The site on this alpha/beta hydrolase fold-3 domain-containing protein poses a problem of mixed chemistry. Its short helices and loops present small residues and leucines among charged and hydroxyl-bearing groups, so a binder must cover nonpolar surface without stranding polar atoms. The structures and binding effects described here are plausible, but they are computed, not measured.

Target sequence: MTPSGEDRSVLDLPAPGPDLVLRYGTHPDAVVDVRFGRGEAAERPLVVVVHGGFWRPAYDRVHLRPLTDALAAAGLTTAAIEYRRTPGRPDDTIDDVVAALGMLAGAGALAGRCDGRLLLAGHSAGGHLVLHAAADPRAPAMAGVVALAPVADLGLAEALALDGDAVAAFLGRPAADRPDLDPVRRPAPGVPVTVVHGADDELVPLALAQSYAATHPAVKLVTVEGGHFAVIDPRSTAWPEVLAALSAG

Starting binder: MSDEERYREEKEAFRKALRALVRELKKAGGDSPESAELLKMLMALVEEFMRREERRRRRRRRRR

Co-folded model of the target and the binder:
């Protein structure tokens, strides 16, 4: 928790539960919450949303319900995935994201709710996961990635000891030992990538997104007003930029 | 001073320098020549931090 007074009130906003719950595996976290978009959702991609929380067990997909409710009102069907968050077992997390994407790419239950394309959206640690997935050869085809305040540079995050050394807790070893999981050290994704990041973000400094965009020049970096949670808050001044990035398709 | 204590002090010095660069990068704003130069310095410092971590781990593995 930040002592700076960053507005995180979006995490406590009430929002309805999902319209449909799907599973992509047998373990308890192998679930996806689907919310049907209104209006012309059948003409638009499925937005696959990956939550943050520095890969820690204490955080789950439920805090994204205000975001997915607002996206549904904007005509986008969303799929909020859950994934294993066992400290020191990062490959379980990576494998779960890939498995969820694979299931969603073939999900007949979503017929008529989207146009069949996948657009990945991830916040914070979930932003790390979608940037990784976009460069993972096991992942299905996708239309693009919108990374919201992503932990895009694990070396810098570790060097800054973000969130009490959360990177080391996630990896179970130094970031230098797992360059294969570090988006800034991976090849550029073969799809469009937009990063939307708050200029005043005190949990994941903008510098991480700047490092990623400098390393991967095709990435579009959109700097917005606000902190870490502004990019998932439909009430924030950042919301029009977030919605535009998710609607560009 | 022990090798472990020296390592911790060097690591904290890197962190202090990195935090200072992050603060300066934020002050400089977006697309200025100053921000581009600061970002370049930041990335170089992270690279050096990572190289020192790798060398230390190799030395420790060989001594096992």
């Amino acid at each position: 928790m930040t002592p700076s007074g960053e507005d995180r009130s979006v995490l406590d906003l009430p929002a309805p539960g999902p319209d449909l719950v799907l599973r992509y595996g047998t373990h308890p976290d192998a679930v996806v919450d689907v919310r049907f978009g209104r209006g012309e959702a059948a003409e638009r991609p499925l937005v696959v949303v990956v939550h943050g929380g520095f890969w820690r067990p204490a955080y789950d997909r439920v805090h994204l319900r205000p975001l997915t409710d607002a996206l549904a009102a904007a005509g986008l069907t969303t799929a909020a995935i859950e994934y294993r968050r066992t400290p020191g077992r990062p490959d379980d997390t990576i494998d779960d994201v890939v498995a969820a994407l694979g299931m969603l790419a073939g999900a007949g239950a979503l017929a008529g709710r989207c146009d069949g394309r996948l657009l990945l959206a991830g916040h914070s640690a979930g932003g790390h996961l979608v940037l990784h997935a976009a460069a993972d050869p096991r992942a299905p085809a996708m239309a693009g990635v919108v990374a919201l305040a992503p932990v895009a540079d694990l070396g810098l995050a570790e060097a800054l000891a973000l969130d009490g050394d959360a990177v080391a807790a996630f990896l179970g070893r130094p970031a230098a030992d797992r360059p294969d999981l570090d988006p800034v050290r991976r090849p550029a994704p073969g799809v469009p990538v937009t990063v939307v990041h708050g200029a005043d973000d005190e949990l994941v400094p903008l510098a991480l997104a700047q490092s990623y965009a400098a390393t991967h020049p095709a990435v579009k970096l959109v700097t917005v007003e606000g902190g870490h949670f502004a990019v998932i808050d439909p009430r924030s001044t950042a919301w029009p930029e977030v919605l535009a990035a998710l609607s560009a398709g | 001073m022990s090798d472990e204590e020296r390592y911790r002090e060097e690591k904290e010095a890197f962190r202090k320098a990195l935090r200072a660069l992050v603060r300066e990068l934020k002050k400089a704003g977006g697309d200025s020549p100053e921000s581009a130069e600061l970002l370049k310095m930041l990335m170089a410092l992270v690279e050096e931090f990572m190289r020192r971590e790798e060398r230390r781990r190799r030395r420790r593995r060989r001594r096992r």

The 64-residue binder meets the site with two helices, the first through residues 15 to 26 and the second through 39 to 57. All higher-numbered residues below, from Gly155 onward, are the target's. Each variant is built from and compared with the reference, the best design so far.

## Variant 1

For arginine 15 to lysine with leucine 18 to tyrosine, the prediction is a large setback. In the reference, Arg15 hydrogen-bonds to the target backbone at Glu158 and Ala159 and pairs with Asp165, while Leu18 rests on Ala159. The variant cannot be placed reliably, so its contacts offer no explanation.

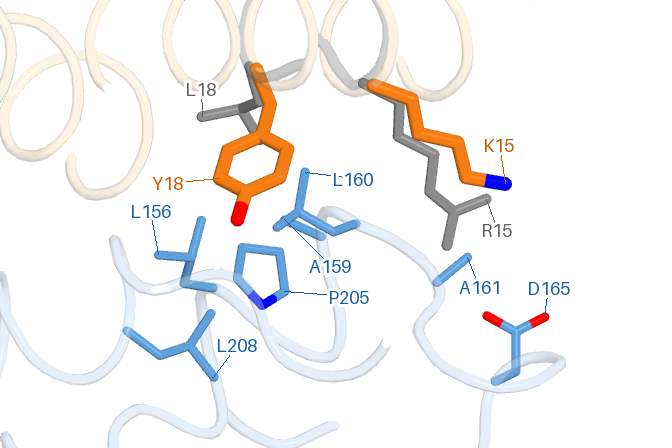
Tyr18 and Lys15 overlaid on the earlier pose near Ala159 and Asp165, with old side chains gray, new ones orange and target residues blue. Each close-up shows one of several predicted models, with close polar atoms joined by dashes; only those that persist from model to model count as bonds in the text.

## Variant 2

Leucine 42 to phenylalanine with phenylalanine 49 to tyrosine is predicted to be strongly unfavorable. Phe42 keeps the target's Leu156 and adds Ala207, and Tyr49 stays on Ala159. However, the binder's Met43 loses Ser211 and Val46 loses Gly155, suggesting that added bulk displaces the second helix.

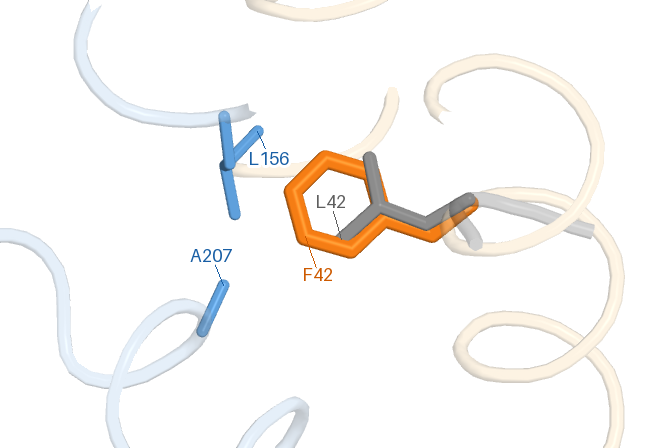
Leucine 42 to phenylalanine, beside the target's Leu156 and Ala207.

## Variant 3

Methionine 43 to glutamine with glutamate 54 to leucine is a computed improvement on the reference. Met43 lay against the target's Ser211 and Ala214, whereas the glutamine amide hydrogen-bonds to Thr215 and to both the backbone and side chain of Ser211. Leu54 covers Ala176, where glutamate had no lasting partner. Either chemical match could contribute, and both substitutions enter the reference.

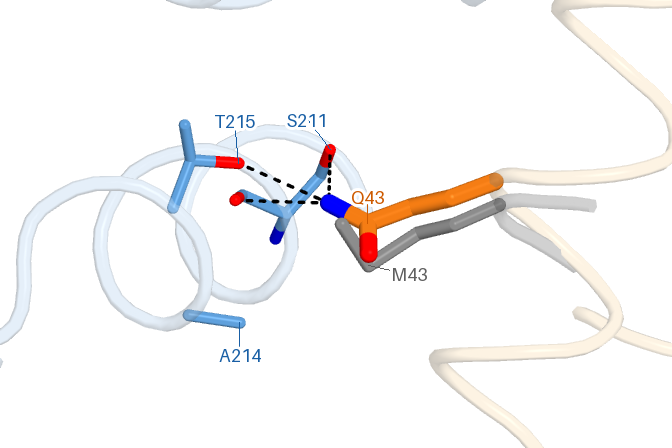
Methionine 43 to glutamine, with the target's Ser211, Ala214 and Thr215.

## Variant 4

Methionine 50 to lysine with arginine 57 to methionine signals a possible affinity loss. Met50 spans the target's Gly155, Ala175, Ala176 and Arg185; lysine packs only against Ala176 and brings positive charge near Arg185. Met57 retains packing but cannot form a salt bridge to Asp177, and the binder's Arg61 taking over that role apparently does not compensate.

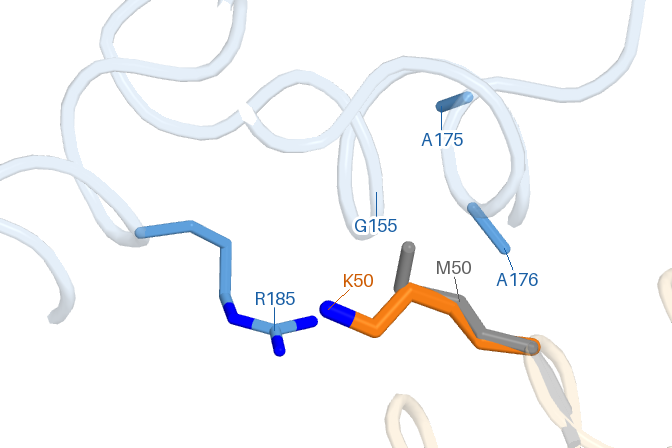
Methionine 50 to lysine, among the target's Gly155, Ala175, Ala176 and Arg185.

## Variant 5

With arginine 19 to leucine and phenylalanine 49 to lysine, the modelled interaction is essentially preserved. Leu19 settles on the target's Leu160, which arginine only grazed, and Lys49 turns packing against Glu158 into a salt bridge. Meanwhile Arg15 loses its hydrogen bond to Ala159 and Met50 leaves Gly155. Gains and losses may cancel, and the reference stands.

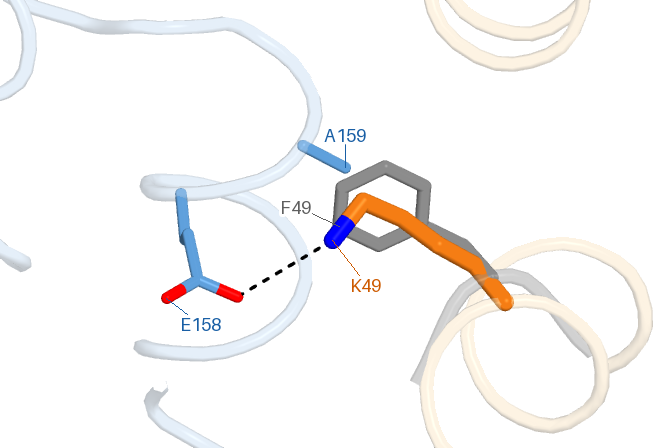
Phenylalanine 49 to lysine, beside the target's Glu158 and Ala159.

## Variant 6

Methionine 50 to histidine with arginine 57 to lysine brings a large predicted setback. His50 hydrogen-bonds to the target's Arg185 but loses Ala175. Lys57 keeps the Asp177 salt bridge while giving up packing there and on Pro174. Polar pairing seems a poor replacement for the lost surface contact.

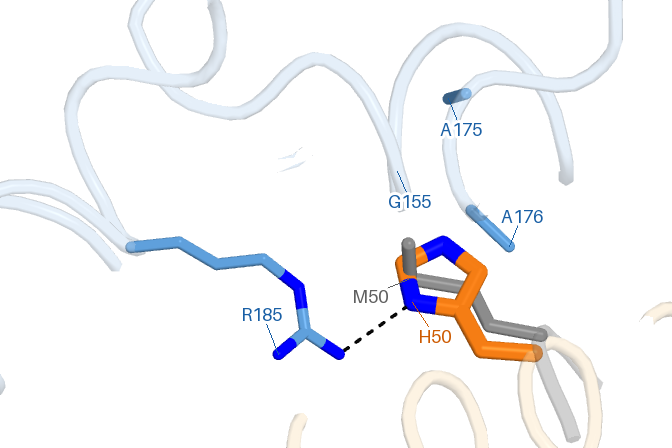
Methionine 50 to histidine, with the target's Gly155, Ala175, Ala176 and Arg185.

## Variant 7

The computed verdict on leucine 42 to tryptophan with leucine 54 to glutamine is strongly unfavorable. The leucines covered the target's Leu156 and Ala176, respectively, and no dependable binding mode remains. As with Phe42, a ring may be too large here, though neither substitution is tested alone.

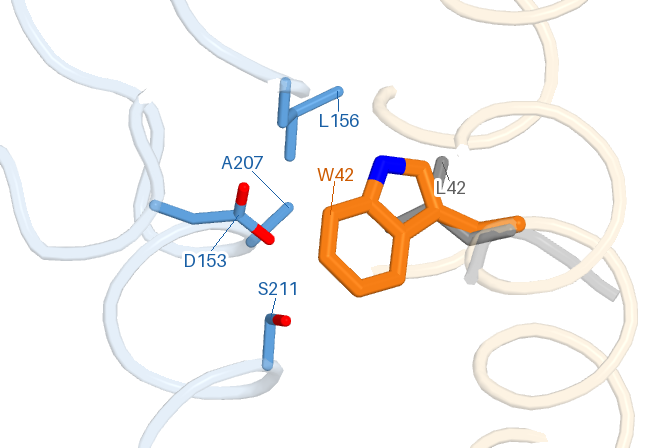
Leucine 42 to tryptophan, near the target's Leu156, Ala207 and Ser211.

## Variant 8

Leucine 18 to arginine with leucine 54 to glutamine is a severe modelled regression. Again the binder's position is unresolved. Placing a long, charged side chain by the target's Ala159 is plausibly costly, but Gln54 may share responsibility.

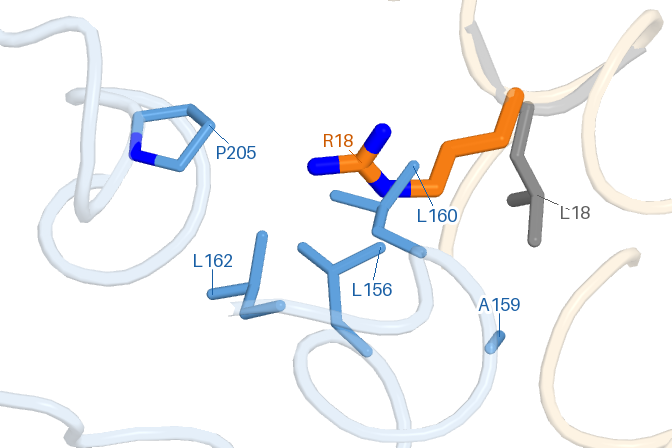
Leucine 18 to arginine, overlaid on the earlier pose near the target's Ala159 and Leu160.

## Variant 9

Glutamine 43 to tyrosine with glutamate 47 to phenylalanine points to a large loss of predicted affinity. Tyr43 leans on the target's Thr215 without glutamine's hydrogen bonds. Phe47 forfeits a salt bridge to Arg185 and finds no stable partner. Rings seem ill suited to this polar patch, and Met50 also slips from Gly155 and Ala175.

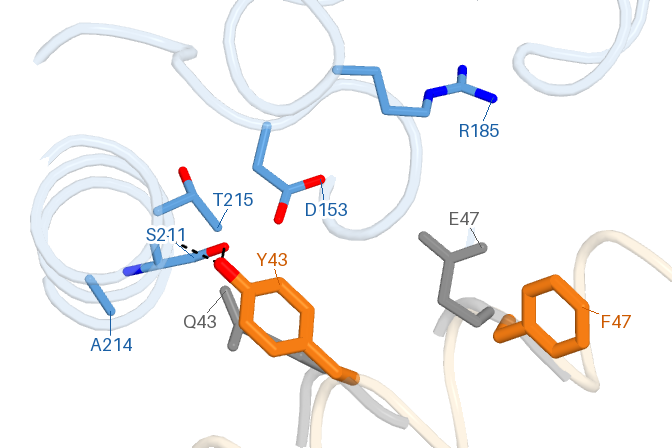
Tyr43 and Phe47, with the target's Arg185, Ser211 and Thr215.

## Variant 10

Once leucine 39 to tyrosine and glutamine 43 to methionine are made, the computed interaction is badly undermined. Leu39 covered the target's Gln210, Ser211 and Ala214, but tyrosine reaches only Gln210. Met43 makes no hydrogen bonds and merely brushes Ser211. The binder's Leu25 also loses its packing, suggesting a disturbance across both helices.

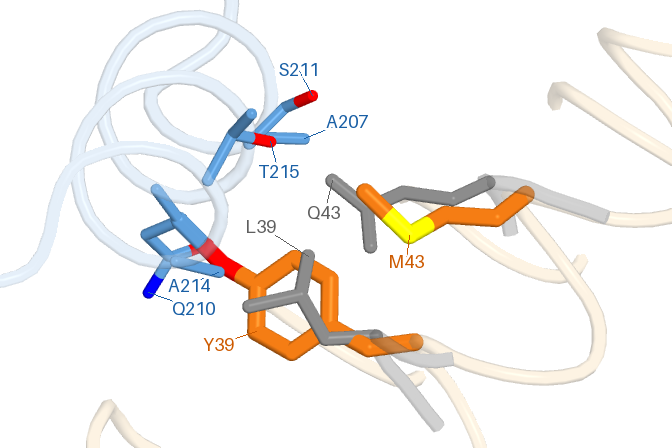
Tyr39 and Met43, along the target's Gln210, Ser211, Ala214 and Thr215.

## Variant 11

Arginine 15 to leucine with leucine 54 to lysine amounts to a major predicted setback, with no trustworthy placement. Leucine cannot supply arginine's hydrogen bond to the target's Ala159 backbone, and lysine puts charge where Leu54 met Ala176. Either could matter, although the starting design does dock with a charged residue at 54.

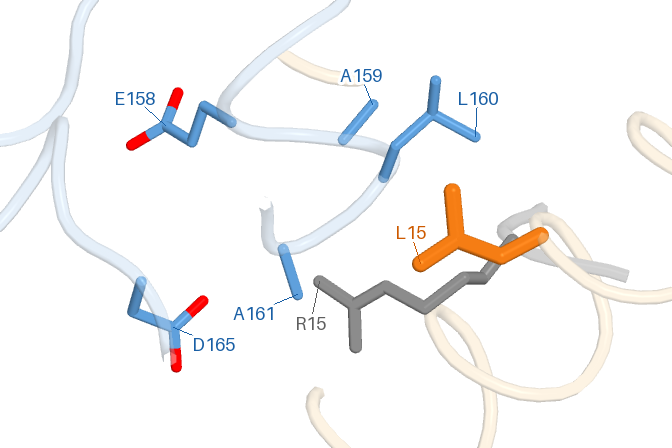
Arginine 15 to leucine, overlaid on the earlier pose near the target's Glu158, Ala159 and Asp165.

## Variant 12

Alanine 17 to lysine with leucine 18 to isoleucine is predicted to be favorable. Ile18 keeps the target's Ala159 and adds Leu160, which Val22 now also meets, although Lys26 loses its salt bridge to Asp200. Position 17 makes no sustained target contact either way. Closer nonpolar fit is the likelier explanation, but an indirect effect of Lys17 remains possible. Both substitutions join the reference.

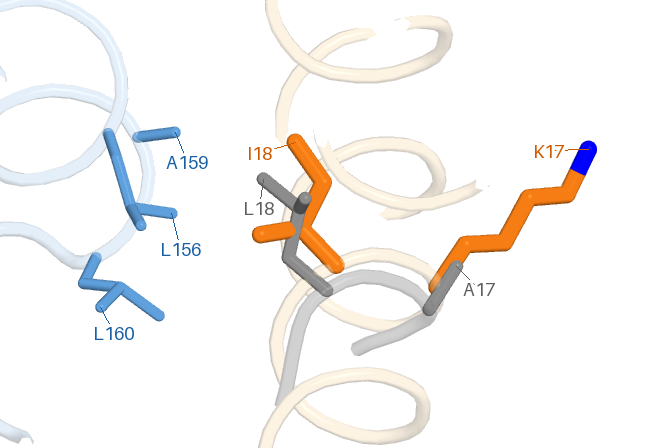
Ile18 and Lys17, with the target's Leu156, Ala159 and Leu160.

## Variant 13

Leucine 25 to isoleucine with glutamate 53 to tyrosine is a computed regression. Leu25 sits on the target's Ala207 and Gln210, whereas isoleucine scarcely reaches Gln210, and Val22 loses Leu160. Tyr53 removes a negative charge near Glu158 and meets Pro174, evidently without making up the difference.

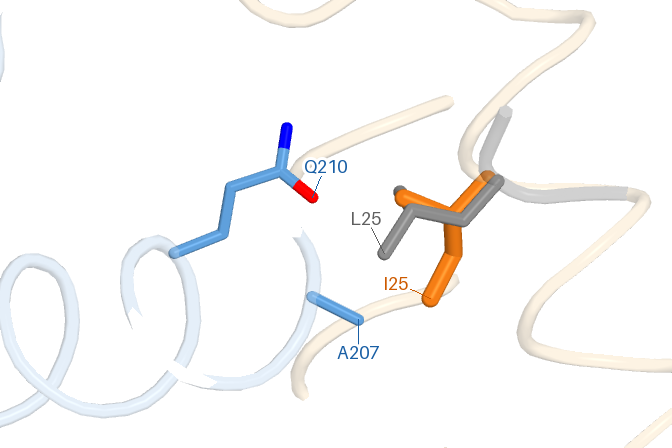
Leucine 25 to isoleucine, beside the target's Ala207 and Gln210.

## Variant 14

Glycine 30 to proline with leucine 39 to isoleucine probably leaves predicted affinity unchanged. Pro30, in the binder's loop, gains a contact with the target's Thr223. Ile39 keeps Gln210 but loses Ser211 and Ala214, and Leu54 leaves Ala176. The effects may offset each other, and neither substitution is kept.

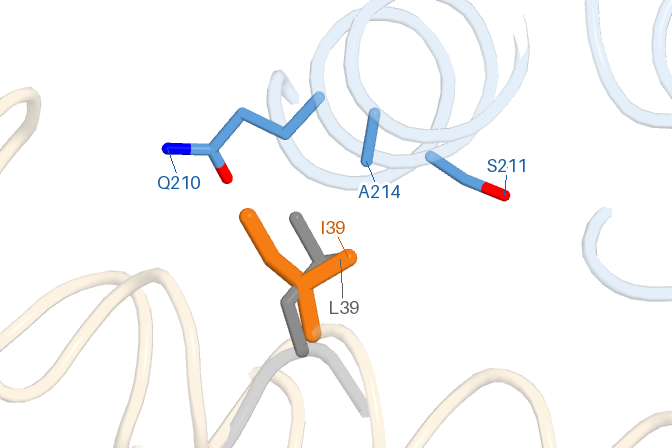
Leucine 39 to isoleucine, facing the target's Gln210, Ser211 and Ala214.

## Variant 15

With leucine 39 to asparagine and methionine 50 to glutamate, the modelled interaction is weakened. Asn39 only skims the surface that leucine covered, and nearby Gln43 loses its hydrogen bonds. Glu50 pairs with the target's Arg185 but lies near the like-charged Glu158 and abandons Gly155 and Ala175. A neutral side chain probably fits better between these opposite charges.

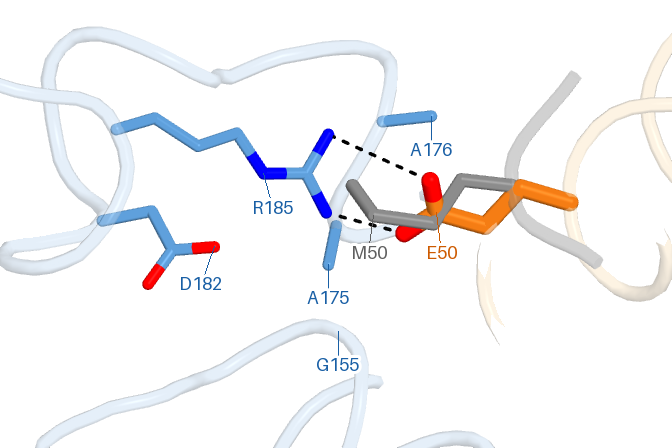
Methionine 50 to glutamate, near the target's Gly155, Ala175, Ala176 and Arg185.

## Variant 16

Arginine 15 to lysine with leucine 25 to isoleucine is a predicted setback. Lys15 still touches the target's Ala159 but loses the backbone hydrogen bonds and the Asp165 salt bridge, presumably because one amine cannot span partners as a guanidinium group does. Ile25 again falls short of Ala207, and Ile18 loses Leu160. Since this variant still docks, Tyr18 becomes the likelier cause of the unresolved placement in variant 1.

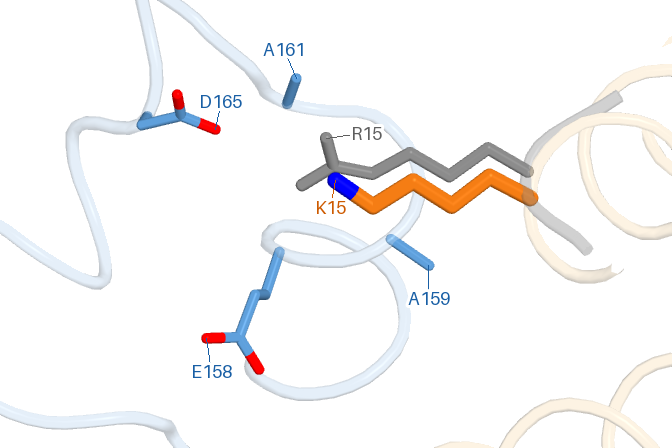
Arginine 15 to lysine, with the target's Glu158, Ala159 and Asp165.

## The resulting design

The best design overall is variant 12, which carries Lys17, Ile18, Gln43 and Leu54. It is predicted to improve on the start, and its interface is modelled with confidence.

Final binder: MSDEERYREEKEAFRKKIRALVRELKKAGGDSPESAELLKMLQALVEEFMRRELRRRRRRRRRR

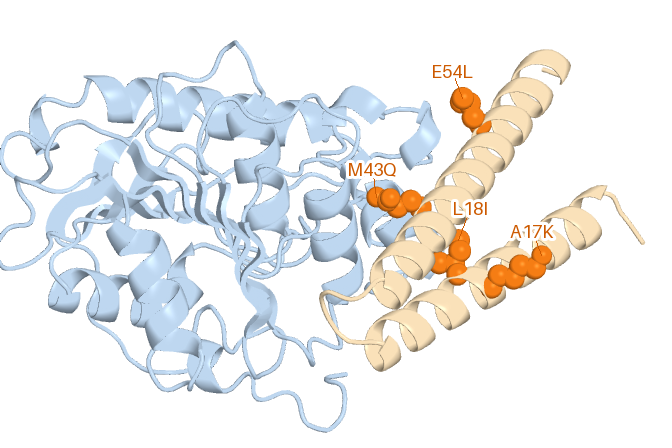
The final complex, with the target pale blue, the binder pale orange and side chains that differ from the start as orange spheres.

Because the substitutions come in pairs, preferences at single positions are inferences. The predictions favor aliphatic side chains at the center of the interface: Ile18 and Val22 around the target's Leu160, Leu25 on Ala207, Leu39 by Gln210, and Leu42 and Val46 on Leu156. Met50 and Leu54 extend this cover over Ala176.

Around that center, they favor matched polar groups: Arg15 for the Glu158 and Ala159 backbone and Asp165, Gln43 for Ser211 and Thr215, Glu47 for Arg185, and Arg57 for Asp177. Positions 19, 30 and 49 appear more accommodating. The predictions disfavor aromatic rings at 18, 39, 42 and 43, isoleucine at 25, replacing Arg15, and polar or charged substitutes for Met50 or Leu54.